Interviewer: The starting design is a 91-residue minibinder against a bacterial DUF4440 domain-containing protein.

Target: MTRIAVTDQALLDEILACETAVWQALQNGDAEADLAALHPEFLGVYPSGFSGREGHADQLTDGPTVADFSLSQARLLQLGPDCLLLAYRADYLRPAREAEEAMFVSSIWQRSPEGWKNIFSQDCEALPEGAPNPLP

Starting binder: MSELERLFQVEVEELARRFAEAAARGESIEDGPYARYAKAELYAMLYALPDQDAKGRLIKAYRRALLRQGLSKEEADKVVYGQLPDYTPPR

The predicted pose of the binder on its target:
């Protein structure tokens, strides 16, 4: 079934709101909100290795991991009728650090009876501001 | 939890105690001799663990151990994010 462009933008906005709620959970140290957003089979892919749903939420039980954030450059790839990949840039501040950092994130959201659930996420560290063009 | 992770959970308690002693003697928590030693020990333990969840549990245990030794929440957060500059909070 082909989707109309207006529907695509509305769907992007809907998924970006879901993603933003996860960043808000990180900013608030809200382990319960984080856990609720994640699919039971959640797979996270990080420089330090893989993470599951419980481990992802557990990072927040002693407080926030993000002091401030801004999401931009969002785009959506439809993988199936109930399965969407969101890719975007995040600029954020860590607690106890003064310099902003950035990463590109790919996350997959799956529709369920309880709403959208985040089933996959992968972080890709962005190059420092002013870094040279990495392509020849 | 693996036997190695359980051992490291014990080791970070001692590491935190000795770090707090160094700080009490006036050593810088950011770049003093013990801060550099503790950072190296933490990285060695983290590299030996198999995944982000195990590493995250160890980092959290170290933070809790620092709090038990009397460091403030702000000081403990500085250890997690300041002394481990390669640690990126998972999204």

How does it sit?

Designer: The binder's third helix lies along the target's S48 to D62 stretch, and its fourth helix meets target P95 and R97. Its tail ends in R91, which reaches in among target E19, V22 and W23. Every structure and binding effect here, however plausible, is computed rather than measured.

Interviewer: Take D51Y+P85L. Binder D51 grazes target S48, G49 and F50, and P85's backbone hydrogen-bonds to target R97. Would dropping this mutant mean missing a better predicted binder?

Designer: No, predicted binding falls sharply, with no reliable placement on the target. Tyrosine may crowd that target loop, or leucine may reshape the binder's tail.

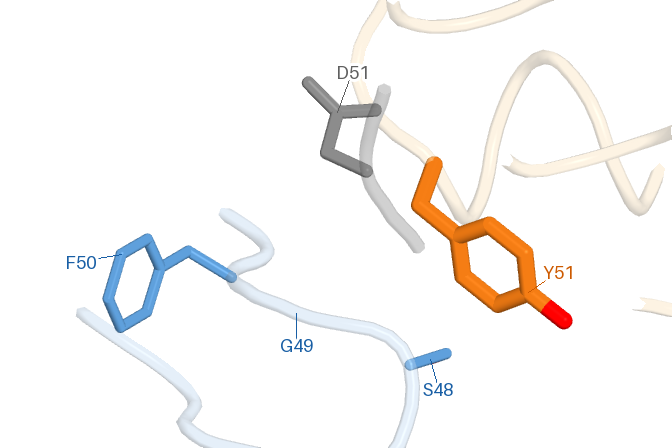
D51Y beside target S48, G49 and F50, with the old side chain gray, the new one orange and target residues blue. Dashes in these pictures mark polar contacts in a single prediction; some don't hold up in repeat predictions, and the text doesn't count them.

Interviewer: In K60I+R91F, binder K60 pairs with target D58 and hydrogen-bonds to T61, while R91 pairs with target E19. Is this an improvement or a regression?

Designer: A large predicted regression, without a trustworthy pose. Both edits remove a positive charge facing an acidic residue, which probably matters.

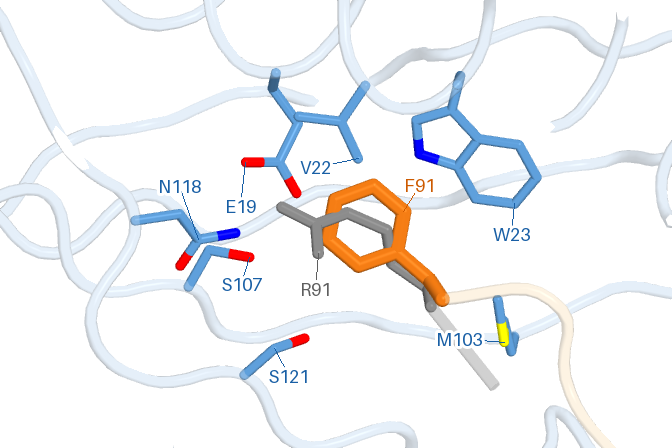
R91F with target E19, V22, W23 and N118.

Interviewer: What about D53A+K55R? Binder D53 hydrogen-bonds to target S51 and the G52 backbone, and K55 to the target's S48 backbone. Is it predicted to be stronger or weaker?

Designer: Far weaker in the prediction, and its position is uncertain. Alanine's side chain cannot accept hydrogen bonds, though the bulkier arginine could also be responsible.

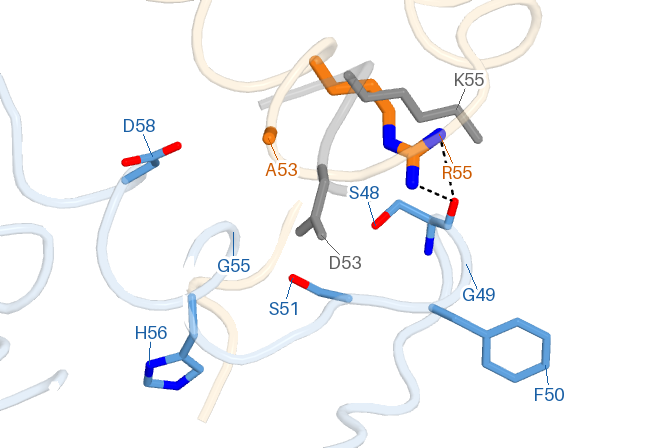
D53A+K55R near target S48, S51 and G55.

Interviewer: Binder Y81 rests against target P95 and R97, and both its backbone and L84's hydrogen-bond to R97. Would Y81H+L84E be expected to raise or lower binding?

Designer: It is predicted to lower it greatly. No dependable complex emerges. A smaller ring and a new charge may suit that target loop poorly.

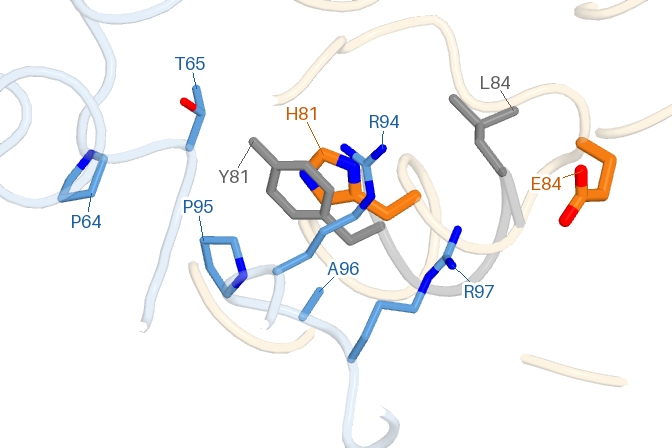
Y81H+L84E near target R94, P95 and R97.

Interviewer: Binder P90 touches target Y46 and Q59, and R91 bonds to target E19 and N118. If P90L+R91I were built, would it beat the parent sequence?

Designer: Probably not; it is predicted to fall far short, with no settled pose. The tail loses both proline's rigidity and arginine's polar reach.

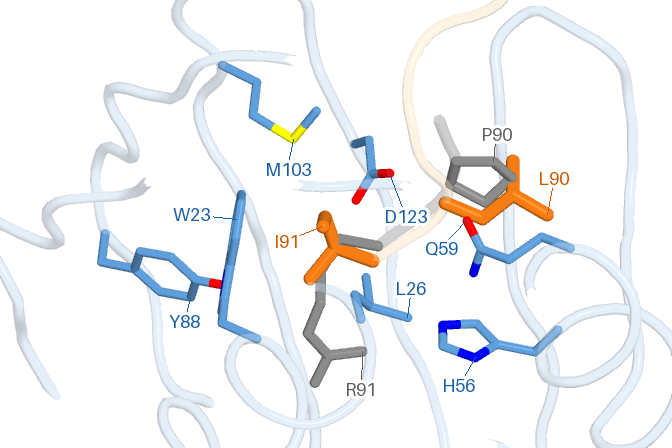
P90L+R91I among target W23, H56, Q59 and D123.

Interviewer: I'm tempted to skip K78L+Y81L. Binder K78 only brushes target A96, while Y81 lies against target P95 and R97. Would I miss anything?

Designer: No, expected binding drops steeply and the placement is unreliable. Leucine may be a poor substitute for tyrosine's broad face, although the lysine edit could contribute.

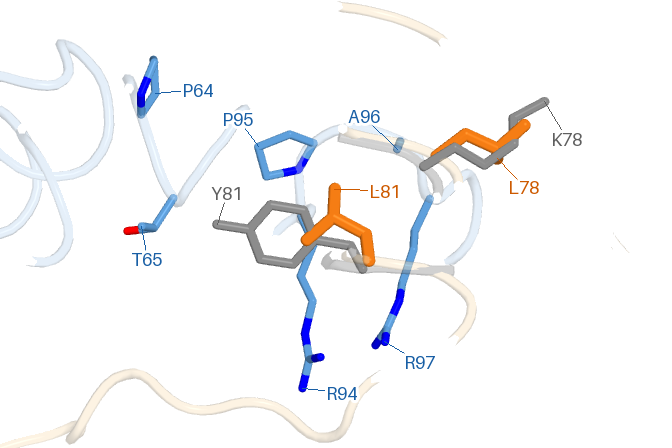
K78L+Y81L laid onto the parent sequence's pose, near target P95, A96 and R97.

Interviewer: With K55M+P89D, binder K55 bonds to the target's S48 backbone and P89 leans on target T65 and R94. Improvement or regression?

Designer: A severe regression in the model, which finds no convincing fit. Methionine cannot donate lysine's hydrogen bond, and aspartate probably loosens the tail.

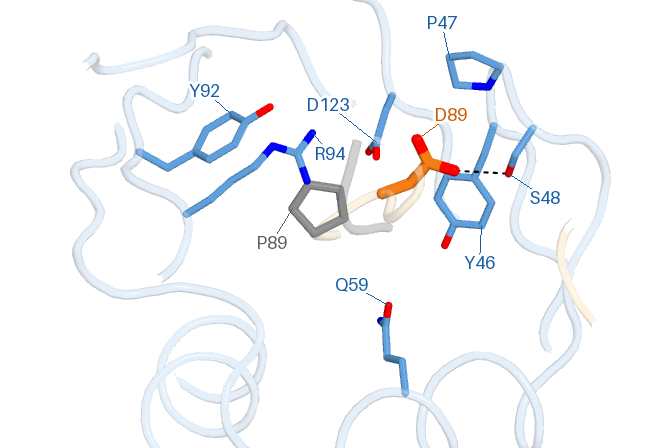
P89D near target Y46, Q59 and R94.

Interviewer: In A48R+D51N, binder A48 has no lasting target contact, and D51 skims target S48 to F50. Is this mutant modelled as stronger or weaker?

Designer: Much stronger, by prediction, so it becomes the parent sequence. R48 makes no consistent contact either, and N51 only grazes target S48 and F50. Elsewhere, binder D77 gains target P95, Y87 gains target S48, and T88's backbone bonds to target R94, while L84's bond to target R97 is among the losses. A more positive binder may suit this acidic target, but the edited residues' contacts don't explain the gain.

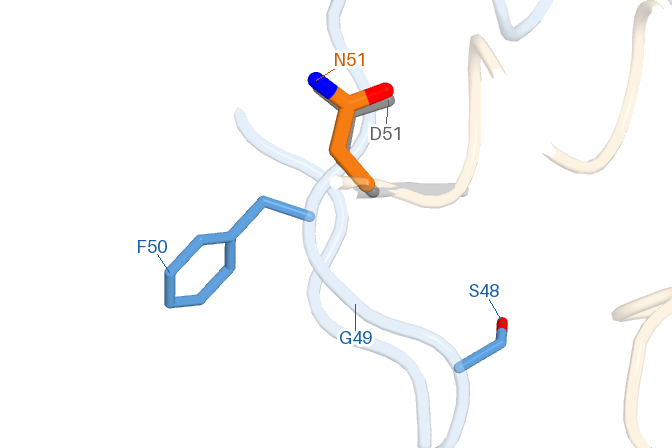
D51N beside target S48, G49 and F50.

Interviewer: Binder D53 bonds to target S51 and G52, and R64 forms a salt bridge with target D62. Would D53E+R64K raise or lower predicted binding?

Designer: Lower it sharply, the prediction says, leaving no credible pose. Both charges are preserved, so side-chain length and shape probably matter at one or both sites.

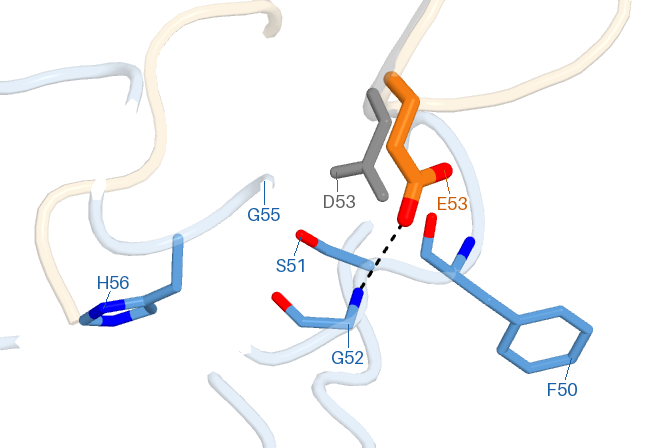
D53E beside target S51, G52 and G55.

Interviewer: D53N+D77I changes that same binder aspartate, plus D77, which touches target P95. Would it beat the parent sequence if built?

Designer: Very unlikely; modelled binding is far poorer and the pose unresolved. Asparagine keeps aspartate's size, so charge may count at 53, unless isoleucine is the problem.

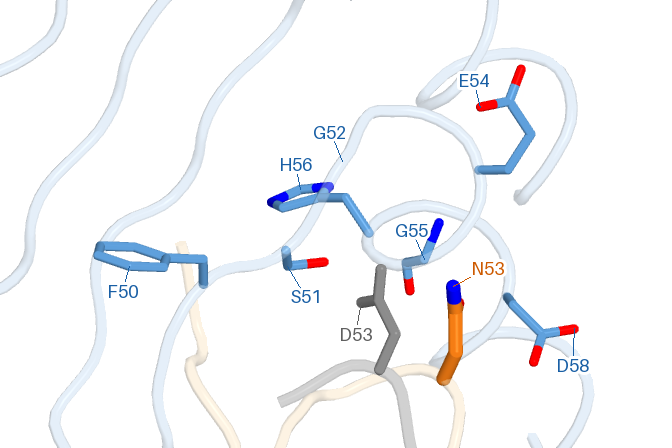
D53N beside target S51, G52 and G55.

Interviewer: Could I leave out R63K+R91Y without missing a better predicted binder? Binder R63 hardly reaches target D62, while R91 pairs with target E19 and sits against V22 and W23.

Designer: You could; predicted binding declines. K63 bonds to the target's D62 backbone. Y91 hydrogen-bonds to target E19 and N118 and nestles against V22, W23 and V105, but the salt bridge and the backbone bond to target D123 are gone. A polar tip appears to replace arginine only partly.

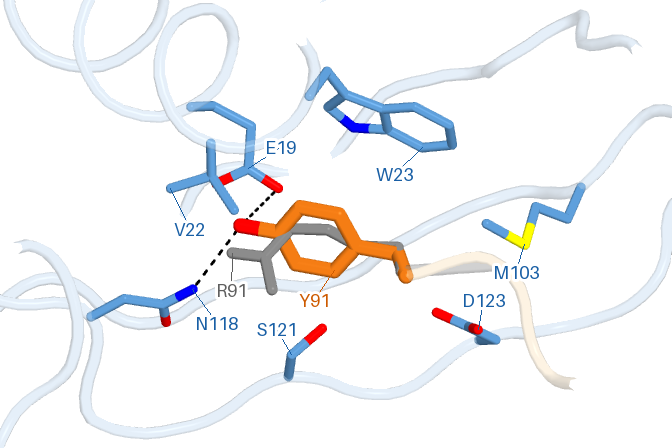
R91Y among target E19, V22, W23 and N118.

Interviewer: For D53S+P90Y, binder D53 holds target S51 and G52, and P90 now sits against target Y92 and M103. Improvement or regression?

Designer: A major computed regression, with no clear docking position. Serine may be too short for aspartate's bonds, and tyrosine too large for proline's space.

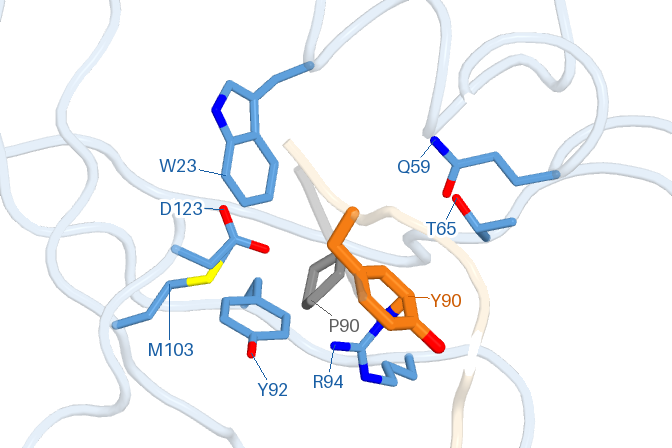
P90Y near target Y92, R94 and M103.

Interviewer: Binder D77 contacts target P95, and T88 bonds to target R94 through backbone and side chain. Is D77Q+T88I expected to be stronger or weaker?

Designer: Predicted to be much weaker. Q77 bonds to the target's P64 backbone, and I88 rests against target E125. Losing threonine's bonds to R94 may unsettle the tail, and binder K60 also loses its bond to the target's D58 backbone.

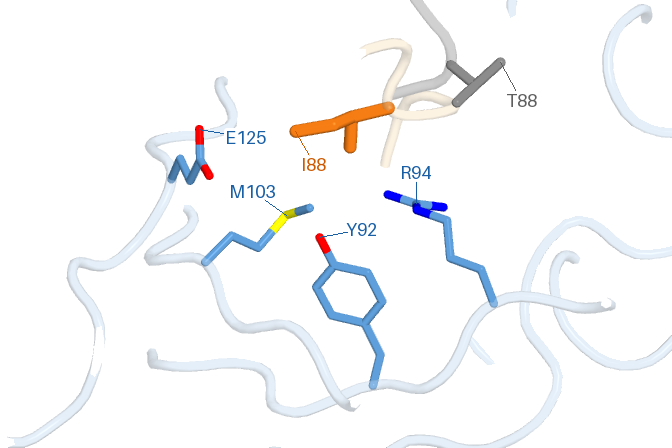
T88I near target R94 and E125.

Interviewer: Binder P85's backbone now bonds to target R94, and Y87 lies against target S48. Would P85A+Y87F be expected to raise or lower binding?

Designer: It is predicted to raise it, and both edits carry forward into the parent sequence. A85 has no persistent target contact, F87 just brushes target S48, and binder K78 loses target A96. The tail may settle more comfortably, but the contacts themselves offer no explanation.

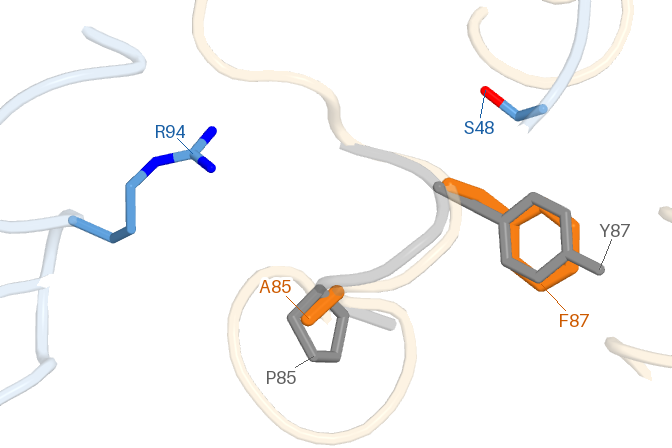
P85A+Y87F with target S48 and R94.

Interviewer: Binder P90 touches target Y92, R94 and M103, and R91 pairs with target E19. Would P90Q+R91E outperform the parent sequence?

Designer: Probably not; it falls far short in the prediction. Q90 shifts to target Y46, H56 and Q59. E91 keeps the backbone bonds and adds bonding to target S121, but puts a negative charge close to target E19 and D123. Repulsion is a likely contributor.

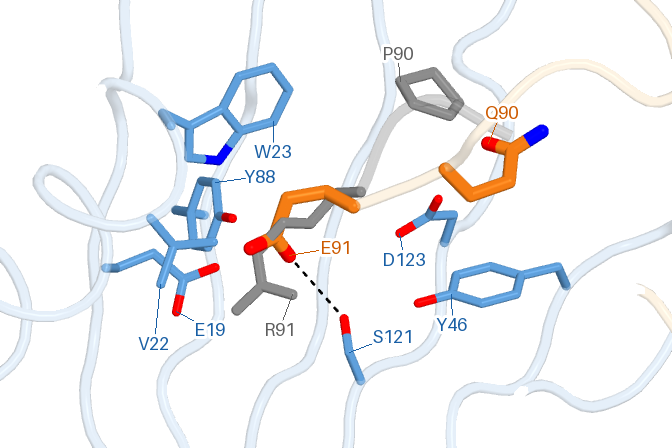
P90Q+R91E among target E19, W23, Y46 and D123.

Interviewer: In D53F+Y81N, binder D53 bonds to target S51 and G52, and Y81 now spans target T65, R94, P95 and R97. Would dropping it cost me a better predicted binder?

Designer: No, predicted binding falls heavily, and no pose is dependable. Phenylalanine cannot make aspartate's bonds, and asparagine is probably too small to cover tyrosine's patch.

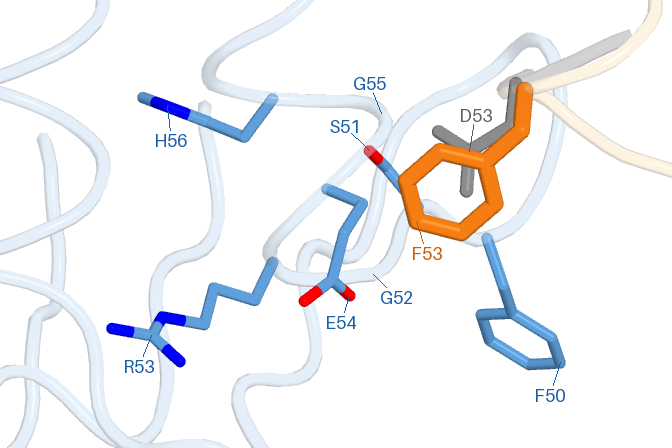
D53F laid onto the parent sequence's pose, beside target S51, G52 and G55.

Interviewer: Binder Q52 hydrogen-bonds to target S48 and, backbone to backbone, F50. K60 engages target D58, T61 and D62. Is Q52E+K60F an improvement or a regression?

Designer: A large predicted regression. E52 merely skims target S48 and G49, and F60 finds no stable contact, though binder F87 settles against target S48. Losing both sets of polar bonds probably loosens the third helix's hold.

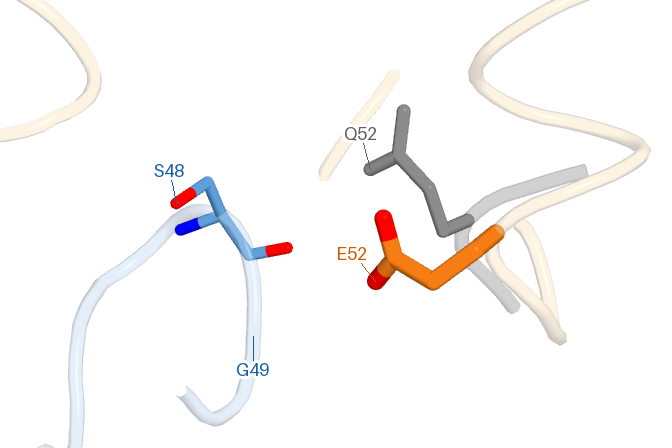
Q52E near target S48 and G49, with the old binder laid onto the new pose.

Interviewer: And N51Y+Q52D? Binder N51 grazes target S48 and F50, while Q52 bonds to both and touches target Y46 and S51. Is the mutant predicted to be stronger or weaker?

Designer: Far weaker, as modelled, with no reliable placement. Aspartate lacks glutamine's reach and its amide donor. Tyrosine at 51 may also crowd the site, as it might in D51Y+P85L.

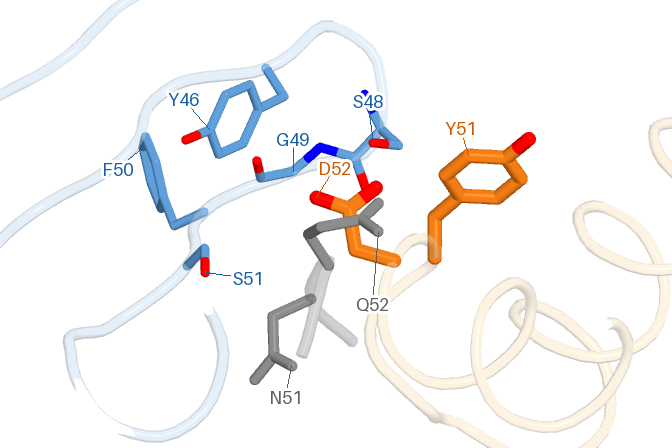
N51Y+Q52D laid onto the parent sequence's pose, near target Y46, S48, F50 and S51.

Interviewer: Which design comes out best overall?

Designer: The one carrying A48R+D51N+P85A+Y87F. It has a confidently modelled interface and is predicted to bind far better than the start.

Its sequence: MSELERLFQVEVEELARRFAEAAARGESIEDGPYARYAKAELYAMLYRLPNQDAKGRLIKAYRRALLRQGLSKEEADKVVYGQLADFTPPR

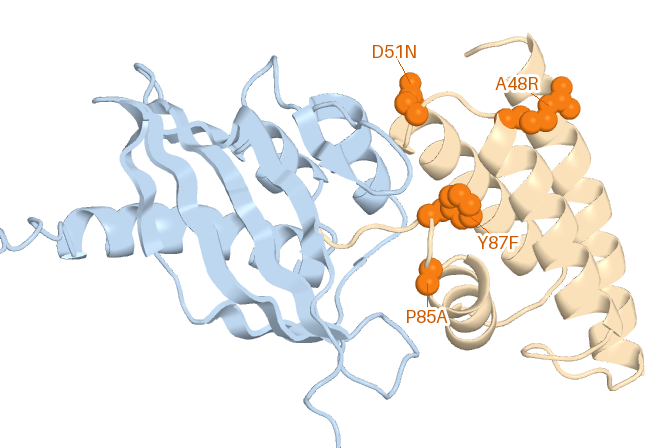
The whole final complex, with the target pale blue, the binder pale orange and side chains that differ from the start as orange spheres.

Interviewer: So what does this target want from a binder?

Designer: Edits come in pairs here, so individual preferences are inferences. On the binder's third helix, the predictions favor glutamine at 52 and aspartate at 53 for hydrogen bonds to target S48 through G52, with lysine at 55 reaching the target's S48 backbone. Positive K60 and R64 suit target D58 and D62.

Further along, they favor tyrosine at binder position 81 across target R94, P95 and R97, with D77 against target P95. In the tail they favor threonine at 88, prolines at 89 and 90, and a terminal arginine that pairs with target E19 while lying against V22 and W23.

They disfavor bulk at binder position 51, acids at 52 or 91, hydrophobic replacements at 60, and any tested substitute for D53. The predicted gains come from edits at the margins of the interface that leave those anchoring residues in place.